# Antibody Fv candidates against the acyl carrier protein from Lentzea

The surface under study combines an exposed loop, the helix that follows it and a second helix lying alongside, a mostly greasy patch with charged residues at its rim. It belongs to the acyl carrier protein from Lentzea, and the binder covering it is an antibody Fv. The structures here are computed, and so is every judgment about binding; none of it has been measured.

Target sequence: MTEPVHDNEAPALTVVVQQLARVLEIPADQLSPEDRLAYLPNVDSLRLLDAITAVENMSRVKLSEDDLVTARTVAQLAALVESAKTADAKRDRS

Starting Fv: VH: EVQLVQSGAELKKPGESLKISCKASGYSFTDLNIVWVRQMPGEGLEWMGSIVSYRSFIRYSLSFEGRVTFSVDKSTTTAYLQWSSLKVSDSAIYYCARMEPSRGGGIRLDPWGQGTLVTVSS VL: DIVMTQSPSSLSASVGDRVTITCRASQSIGSNLNWYQQKPGKAPKVLIYAASNLQSGIPSRFSGSGSGSHFTLTISSLQPEDFATYYCQENMELLPFTFGQGTKVEIK

Co-folded model of the target and the binder:
Amino acid sequence: MTEPVHDNEAPALTVVVQQLARVLEIPADQLSPEDRLAYLPNVDSLRLLDAITAVENMSRVKLSEDDLVTARTVAQLAALVESAKTADAKRDRS
Amino acid sequence: EVQLVQSGAELKKPGESLKISCKASGYSFTDLNIVWVRQMPGEGLEWMGSIVSYRSFIRYSLSFEGRVTFSVDKSTTTAYLQWSSLKVSDSAIYYCARMEPSRGGGIRLDPWGQGTLVTVSS
Amino acid sequence: DIVMTQSPSSLSASVGDRVTITCRASQSIGSNLNWYQQKPGKAPKVLIYAASNLQSGIPSRFSGSGSGSHFTLTISSLQPEDFATYYCQENMELLPFTFGQGTKVEIK
């Protein structure tokens, strides 16, 4: 990439992996999209919520509690973030 | 040292409302992350739900969703459990407990409040 | 949802006996398993966290083992003050805190 991109335009998967790696204190390359959140090293609900909160701030979205409890994998969490960006774009046009 | 002190025993009639409290004191009480647990007479511990105060994240057990309301007052470091209309079947001891993250993962419940006995009878 | 099953539901033992209580999860929970002791009329207190770590202030006769879906709490030499009900508990999913049904330990 030869030009800068906005923080909120980074792929959701990239942001999610970075924040999970930070709160779990593991290298980001040890995370894959198929990993189940509950089996990640050092994981607990409060660390997950810290990562989710950071992702929300960086992506400028808010994830509902009902949606969050359905995400089981890293990729599923990232999909919620992408879906929330799409919902915000729809509200902006309405 | 963190302590959780719960409000005193309650004697109520069916249909009445009730709000019981769980006050945190001591070191590290600025993050009020609380689990509410019911124990019916002679029975085991039952998770009612959880509240994570710093992002206002609340999870109710299916058995209690729509039946109770959790809230936190950060200025007084107090968590609340509230019913709008009590039933006789709500007679139980209610505990609050703090979520304590464990090194290496997971959360333990430590400390616990002393419990609040709620008796609902006609 | 994850179901936690303890066995036995109750037991009677003598002072000095080795006591073992088991807890099974309906799916793997890694090491995300805590043990609590509750004496009559008192709030529960944590004994063991993360399957095998002894909580500060708990006597060393208490130990925990296991991972995945099968866990044990062991009391190596039962004392009179260990007369209580014991619960396992997990919170692998986001914020549920699921308890086993409890094991009541009675002193003969």

Residues are counted sequentially along each chain shown. In the starting model, VH lies over target L46 and L49 on the first helix. V52 and F57 supply greasy contact there, R55 pairs with target E56, and I107 packs on target D44, S45 and L46. VL covers the loop at target A38 and Y39 and reaches S45 and L49 through L94 and L95. This Fv is the first running best.

1. The first candidate carries three substitutions: I to V at position 34 of VH (CDR-H1), G to Q at position 104 of VH (CDR-H3) and G to I at position 30 of VL (CDR-L1). For this variant, binding to the target probably deteriorates, by a plain margin, and the running best stays. VL I30 gains packing on target Y39, where glycine had no side chain to offer. VH position 34 touches nothing before or after, and VH position 104 loses a faint touch on target N42. These contacts don't explain the drop.

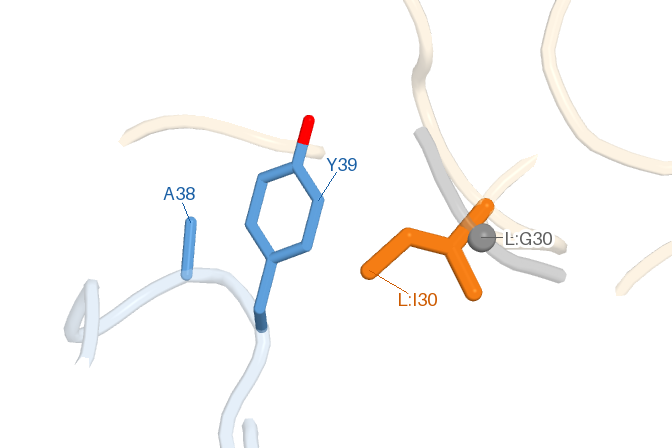
G to I at position 30 of VL, with the old side chain gray, the new one orange, and target A38 and Y39 blue. Each close-up shows one of several predicted models, with close polar atoms joined by dashes; the discussion ignores those that don't recur across predictions.

2. This candidate pairs G to Q at position 104 of VH with N to R at position 32 of VL (CDR-L1). The two substitutions leave the Fv an equally good binder, by prediction, so the running best is kept. VL N32 had no steady contact; R32 hydrogen-bonds to the backbone of target A38 and packs on target V43. VH Q104 only grazes target N42, as glycine did. Elsewhere, VH Y54 loses its hydrogen bond to the backbone of target L49, which may offset the gain.

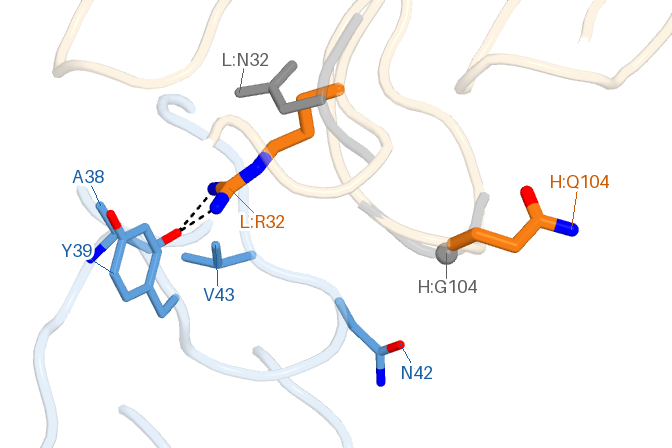
N to R at position 32 of VL and G to Q at position 104 of VH, near target A38, Y39, N42 and V43.

3. Here G to I at position 30 and N to R at position 32, both in CDR-L1 of VL, go in together. Honestly, the double mutant looks like an improvement in the predictions, a plain one, and it becomes the running best. VL I30 packs on target Y39, and VL R32 hydrogen-bonds to the backbone of target A38 and L40. VL L94 also picks up packing on target L48. A greasy side chain beside an aromatic ring and a long polar one reaching exposed backbone probably both suit this loop, but the pair shares the credit.

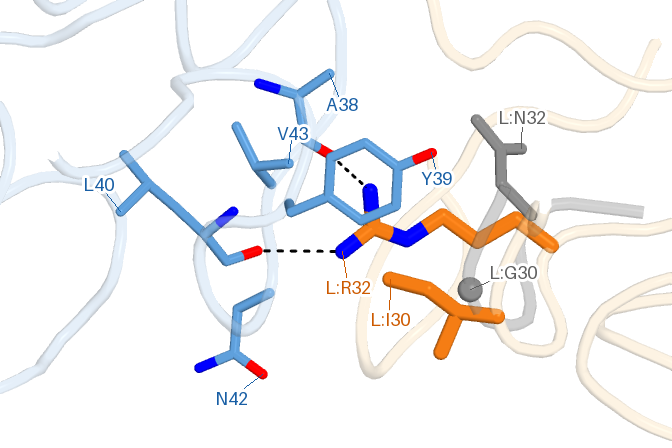
G to I at position 30 and N to R at position 32 of VL, near target A38, Y39, L40, N42 and V43.

4. The next candidate has N to I at position 33 of VH (CDR-H1), S to K at position 56 of VH (CDR-H2) and E to Q at position 93 of VL (CDR-L3). Together, within the binding region, they are predicted to disfavor binding to the target, and by a large margin; the running best stands. In it, VH N33 packs on target L46, VH S56 sits near target E65, and VL E93 forms a salt bridge with target R72 and a backbone hydrogen bond to target S45. Glutamine gives up the charge facing R72. The model offers no trustworthy placement for the variant, so the blame can't be divided.

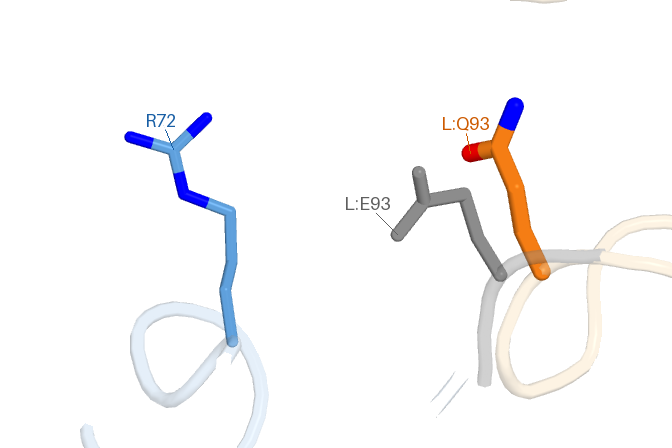
E to Q at position 93 of VL, near target R72.

5. Three substitutions follow: I to Y at position 107 of VH (CDR-H3), and S to F at position 28 and R to L at position 32 of VL (CDR-L1). Binding after these changes is predicted to be far weaker, and the running best is unchanged. VH I107 had packed on target D44, S45 and L46, VL S28 had made a backbone hydrogen bond to target Y39, and VL R32 had held the backbone of A38 and L40. Leucine cannot make that last side-chain bond, a likely part of the cost. The variant's own contacts can't be read with confidence.

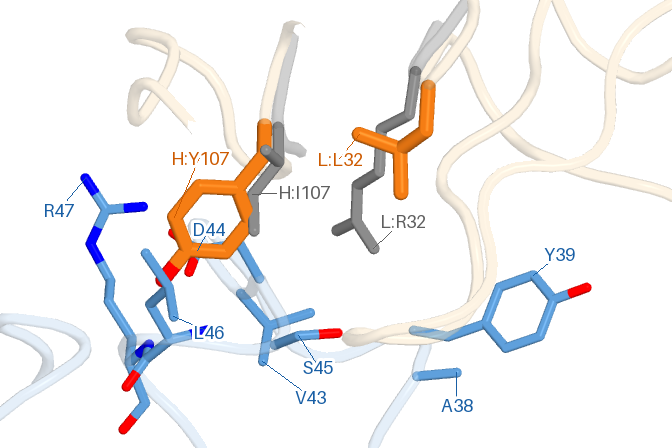
I to Y at position 107 of VH and R to L at position 32 of VL, laid onto the earlier pose, with target A38, Y39 and V43 to R47.

6. This candidate combines I to L at position 107 of VH (CDR-H3) with I to F at position 30 (CDR-L1) and M to N at position 92 (CDR-L3) of VL. For this variant, binding to the target probably deteriorates sharply, and the running best remains. The isoleucine at VL position 30 packs on target Y39, and VL M92 packs on both A38 and Y39. Asparagine is smaller and more polar than methionine, so it probably fills that greasy spot less well. With the modelled pose uncertain, the three effects stay tangled.

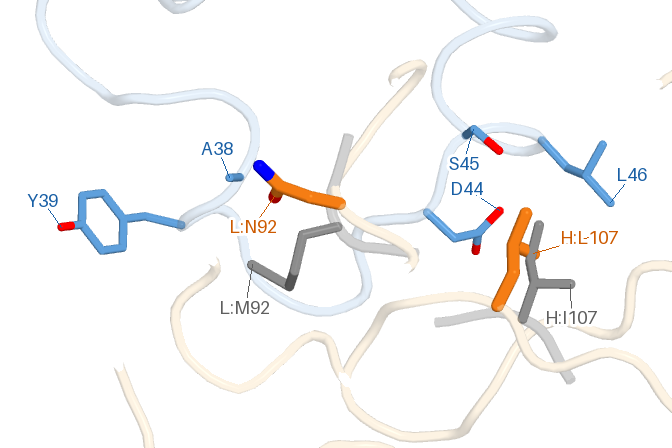
I to L at position 107 of VH and M to N at position 92 of VL, near target A38, Y39, D44, S45 and L46.

7. All three substitutions now fall in CDR-H3 of VH: S to K at position 102, G to D at position 104 and I to D at position 107. They leave the Fv a much weaker binder, by prediction, and the running best is retained. S102 had brushed target R47, G104 had brushed target N42, and I107 had packed on target D44, S45 and L46. The changes put a positive charge near R47 and a negative one near D44, so repulsion is a reasonable suspicion, though no reliable pose confirms it.

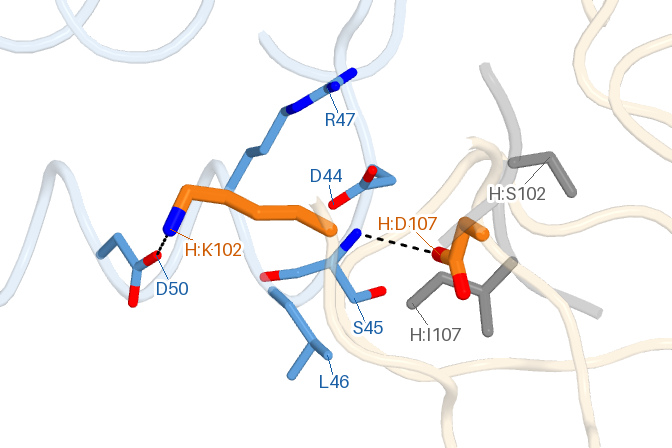
I to D at position 107 and S to K at position 102 of VH, near target D44 to R47 and D50.

8. The next set is V to I at position 52 and R to S at position 55 of VH (CDR-H2), with L to T at position 94 of VL (CDR-L3). Honestly, the triple mutant looks like a large step backward in the predictions, and the running best holds. VH R55 had formed a salt bridge with target E56, a hydrogen bond to T53 and packing on L49, despite the like charge of nearby K62. Serine is too short and uncharged to replace that pairing, which probably matters. VH V52 had packed on target L46 and L49, and VL L94 on S45, L48 and L49; how their replacements sit is unclear.

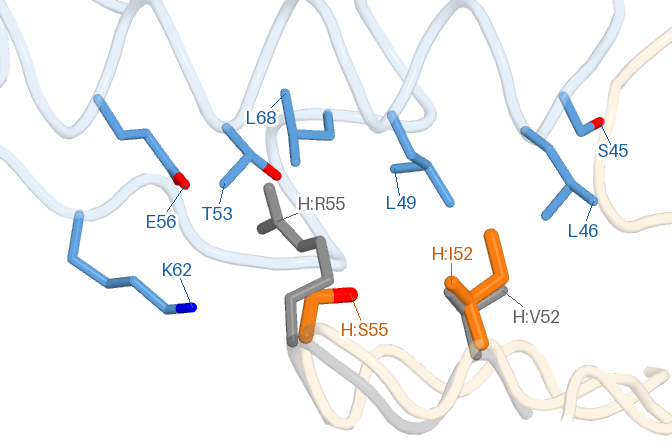
R to S at position 55 and V to I at position 52 of VH, laid onto the earlier pose, with target S45, L46, L49, T53, E56, K62 and L68.

9. Here R to S at position 55 (CDR-H2) and G to M at position 106 (CDR-H3) of VH join L to S at position 95 of VL (CDR-L3). Within the binding region, this set is predicted to disfavor binding to the target strongly, and the running best is kept. Serine again removes the charge that pairs with target E56. VH G106 had shared a backbone-to-backbone hydrogen bond with target V43, and VL L95 had packed on target S45 and L49 while its backbone bonded to S45. Any of these losses could count, and the model settles on no firm arrangement.

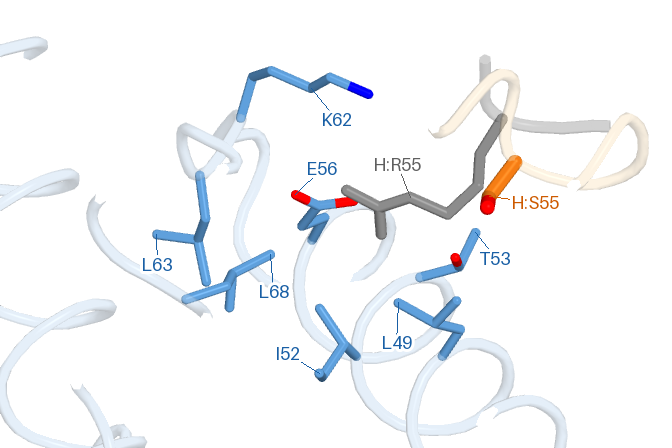
R to S at position 55 of VH, laid onto the earlier pose, with target L49, I52, T53, E56, K62, L63 and L68.

10. This candidate has F to W at position 57 and R to Y at position 59 of VH (CDR-H2), plus R to I at position 32 of VL (CDR-L1). Binding after these changes is predicted to be far weaker, and the running best stays. The whole Fv is modelled in a different pose. VH F57 had packed on target L49, E65 and L68, but W57 lands on Y39, L40 and P41. VH R59 had packed on target V69, whereas Y59 only grazes that same loop. VL I32 loses the bonds to the backbone of A38 and L40, keeping a slight touch on S45. The shift cannot be assigned to one substitution.

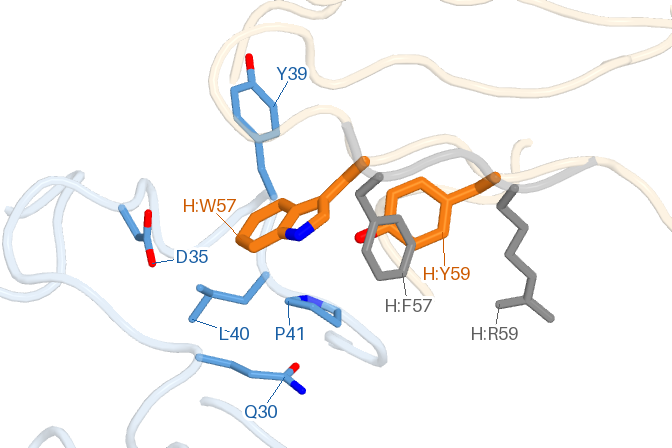
F to W at position 57 and R to Y at position 59 of VH, with the old binder laid onto the new pose and target Q30, D35, Y39, L40 and P41.

11. Three more substitutions come together: Y to D at position 54 and I to P at position 58 of VH (CDR-H2), and L to M at position 95 of VL (CDR-L3). For this variant, binding to the target probably deteriorates, again by a large margin, so the running best stands. VH Y54 had hydrogen-bonded to target D50 and to the backbone of L49 and D50, and packed on T53. Aspartate brings a negative charge close to D50, a plausible source of repulsion. VH I58 had made a backbone bond to target E65, and VL L95 had packed on S45 and L49; their fate is unresolved.

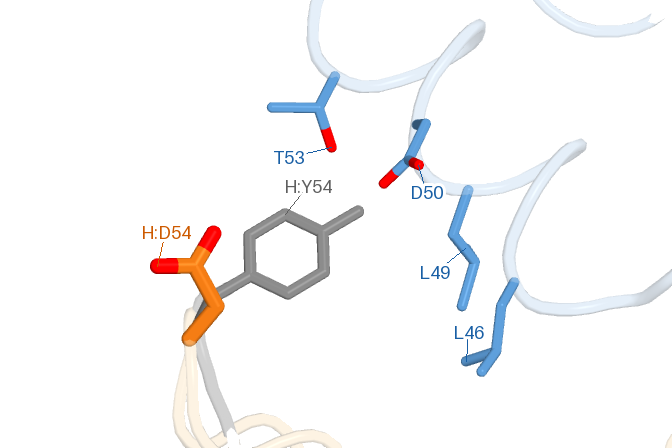
Y to D at position 54 of VH, laid onto the earlier pose, with target L46, L49, D50 and T53.

12. The next candidate changes F to L at position 29 (CDR-H1), S to N at position 102 (CDR-H3) and G to Q at position 104 (CDR-H3), all in VH. Together they leave the Fv a stronger binder, by prediction and by a plain margin, and all three are carried into the new running best. N102 gains a backbone hydrogen bond to target R47, where serine had only brushed it. Position 29 touches nothing before or after, and Q104 still grazes target N42. The new bond may contribute, but the trio was not separated.

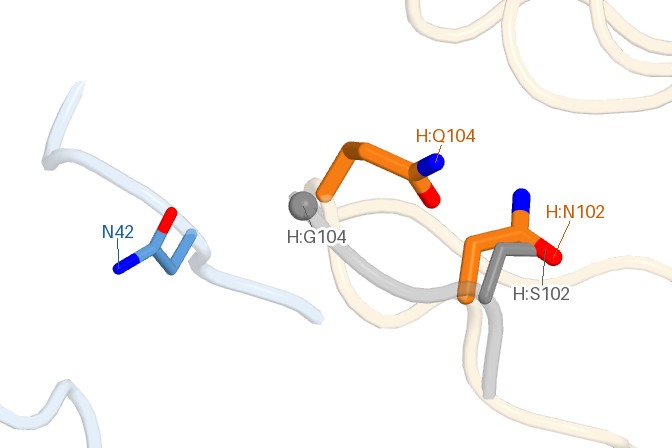
S to N at position 102 and G to Q at position 104 of VH, near target N42.

13. Two VH substitutions are made here: F to W at position 57 (CDR-H2) and N to L at position 102 (CDR-H3). Honestly, the double mutant looks like a large step backward in the predictions, and the running best is unchanged. W57 packs on the same target L49, E65 and L68 as phenylalanine, and L102 keeps the backbone bond to R47. The losses lie elsewhere: VH R55 no longer packs on target L49, VH I107 leaves S45, and VL S28 drops its bond to Y39. Tryptophan's extra bulk may disturb the neighbors, though the contacts don't prove it.

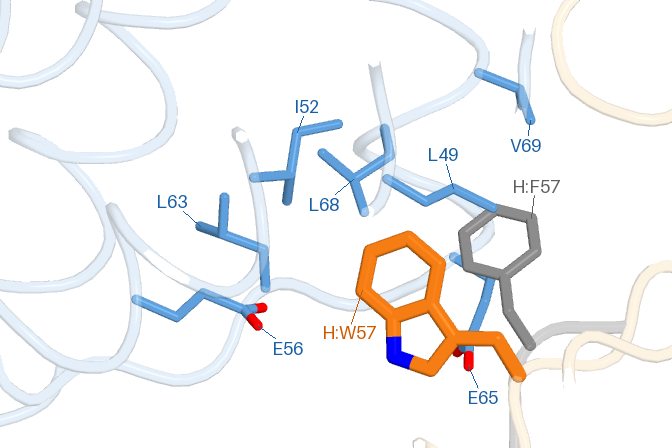
F to W at position 57 of VH, near target L49, I52, E56, L63, E65, L68 and V69.

14. This candidate joins D to F at position 31 of VH (CDR-H1) with N to K at position 53 of VL (CDR-L2). Within the binding region, the pair is predicted to disfavor binding to the target, plainly rather than drastically, and the running best stays. Neither position has a steady target contact before or after. VH R55 gains a hydrogen bond to the backbone of target L63 but stops packing on L49, and VH Y54 loses its bond to the backbone of L49. This mixed exchange doesn't account for the result.

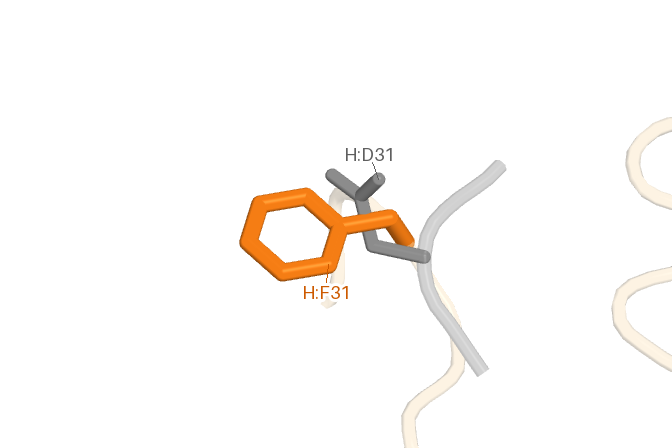
D to F at position 31 of VH, with no target residue close enough to be drawn.

15. Next come I to P at position 58 (CDR-H2) and P to N at position 101 (CDR-H3), both in VH. Binding after the two changes is predicted to be far weaker, and the running best is kept. N101 still packs on target L46 and adds a hydrogen bond to D44. P58, by contrast, loses the backbone bond to target E65. VH Y54 trades its bonds to D50 and the L49 backbone for one to the backbone of L46 and packing on L49, while VL S28 lets go of Y39. Proline at position 58 is the likelier culprit, though it was not tested alone.

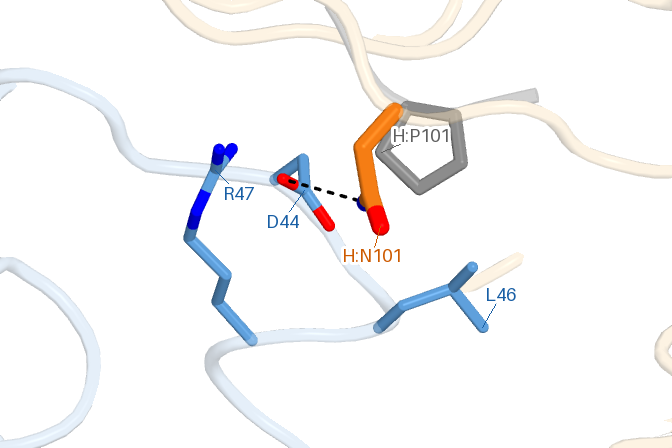
P to N at position 101 of VH, near target D44, L46 and R47.

16. Here Y to L at position 54 of VH (CDR-H2) is paired with M to W at position 92 of VL (CDR-L3). For this variant, binding to the target probably deteriorates greatly, and the running best remains. VL W92 still packs on target A38 and Y39, as methionine did. VH L54 keeps no steady contact, where tyrosine had bonded to target D50 and nearby backbone and packed on T53. Leucine's side chain cannot hydrogen-bond, which probably hurts. VH F57 also leaves target L68, and VL S28 loses Y39.

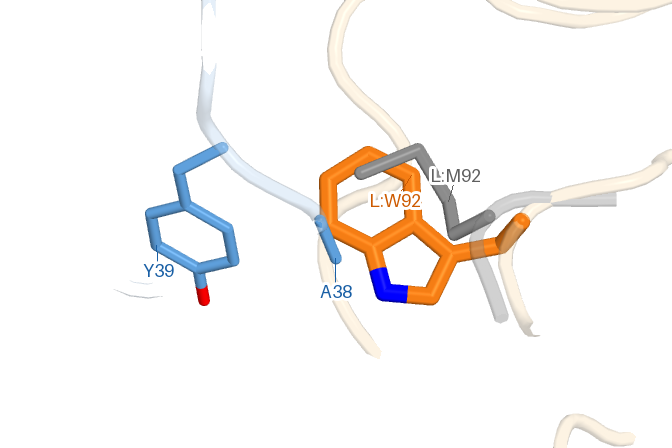
M to W at position 92 of VL, near target A38 and Y39.

17. The last candidate makes two substitutions in CDR-L3 of VL: E to N at position 93 and P to L at position 96. They leave the Fv a stronger binder, by prediction and by a plain margin, and both join the running best. N93 gives up the salt bridge with target R72 and the backbone bond to S45, only grazing A38 and S45. Position 96 has no steady contact either way. In VH, R55 packs on target T53 and bonds to the backbone of L63, and F57 reaches V69, while Y54 loses its bonds to D50 and the L49 backbone. The contacts don't settle why the balance is favorable.

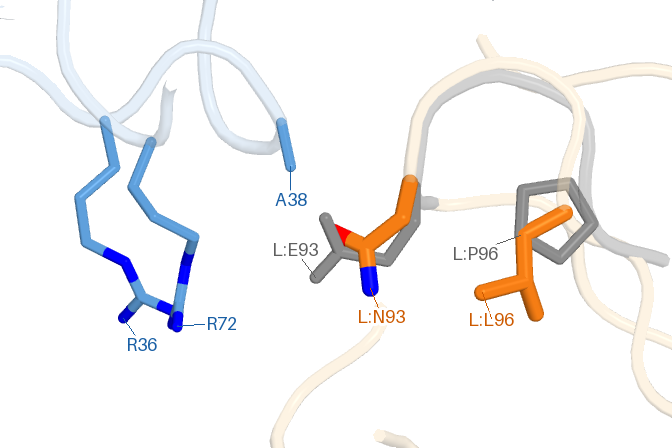
E to N at position 93 and P to L at position 96 of VL, near target R36, A38 and R72.

The overall best is therefore this last candidate, predicted to bind far better than the starting Fv. It carries L29, N102 and Q104 in VH, and I30, R32, N93 and L96 in VL.

Final Fv: VH: EVQLVQSGAELKKPGESLKISCKASGYSLTDLNIVWVRQMPGEGLEWMGSIVSYRSFIRYSLSFEGRVTFSVDKSTTTAYLQWSSLKVSDSAIYYCARMEPNRQGGIRLDPWGQGTLVTVSS VL: DIVMTQSPSSLSASVGDRVTITCRASQSIISRLNWYQQKPGKAPKVLIYAASNLQSGIPSRFSGSGSGSHFTLTISSLQPEDFATYYCQENMNLLLFTFGQGTKVEIK

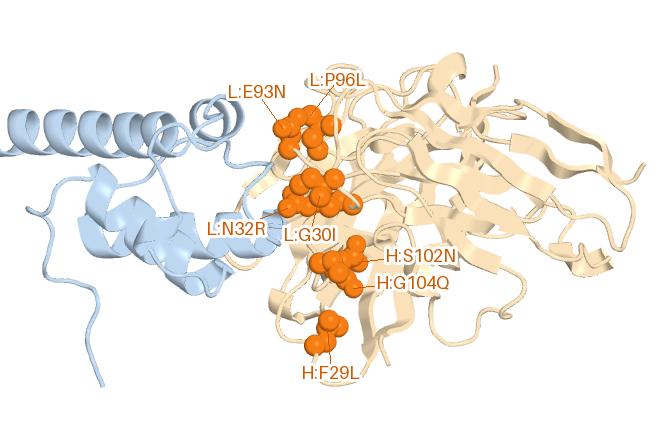
The whole final complex, target pale blue and binder pale orange, with the side chains that differ from the start as orange spheres.

What the predictions favor for this target is a greasy core framed by a few well-placed polar contacts. Over target L46, L49, L68 and V69, they favor keeping V52 and F57 in VH; tryptophan at position 57 falls well short twice, always with company. VH I107 belongs against D44, S45 and L46, since tyrosine, leucine and aspartate all appear in much weaker combinations. VH R55 suits the acidic E56, and its loss to serine accompanies two large drops. VH Y54 seems to need a side chain that can hydrogen-bond without adding negative charge, and VH I58 should keep its backbone bond to E65, so proline is best avoided there.

On the loop, the favored VL pairing is I30 against Y39 with R32 reaching the backbone of A38 and L40; greasy replacements for that arginine appear only in poor combinations. VL M92, L94 and L95 are also best left alone, with the caveat that none was changed singly. VL position 93 is more open: asparagine is accepted alongside L96, so the salt bridge to R72 looks dispensable in that setting. Above all, avoid placing charge against like charge near D44, R47 or D50, and test substitutions singly where these combinations leave the cause in doubt.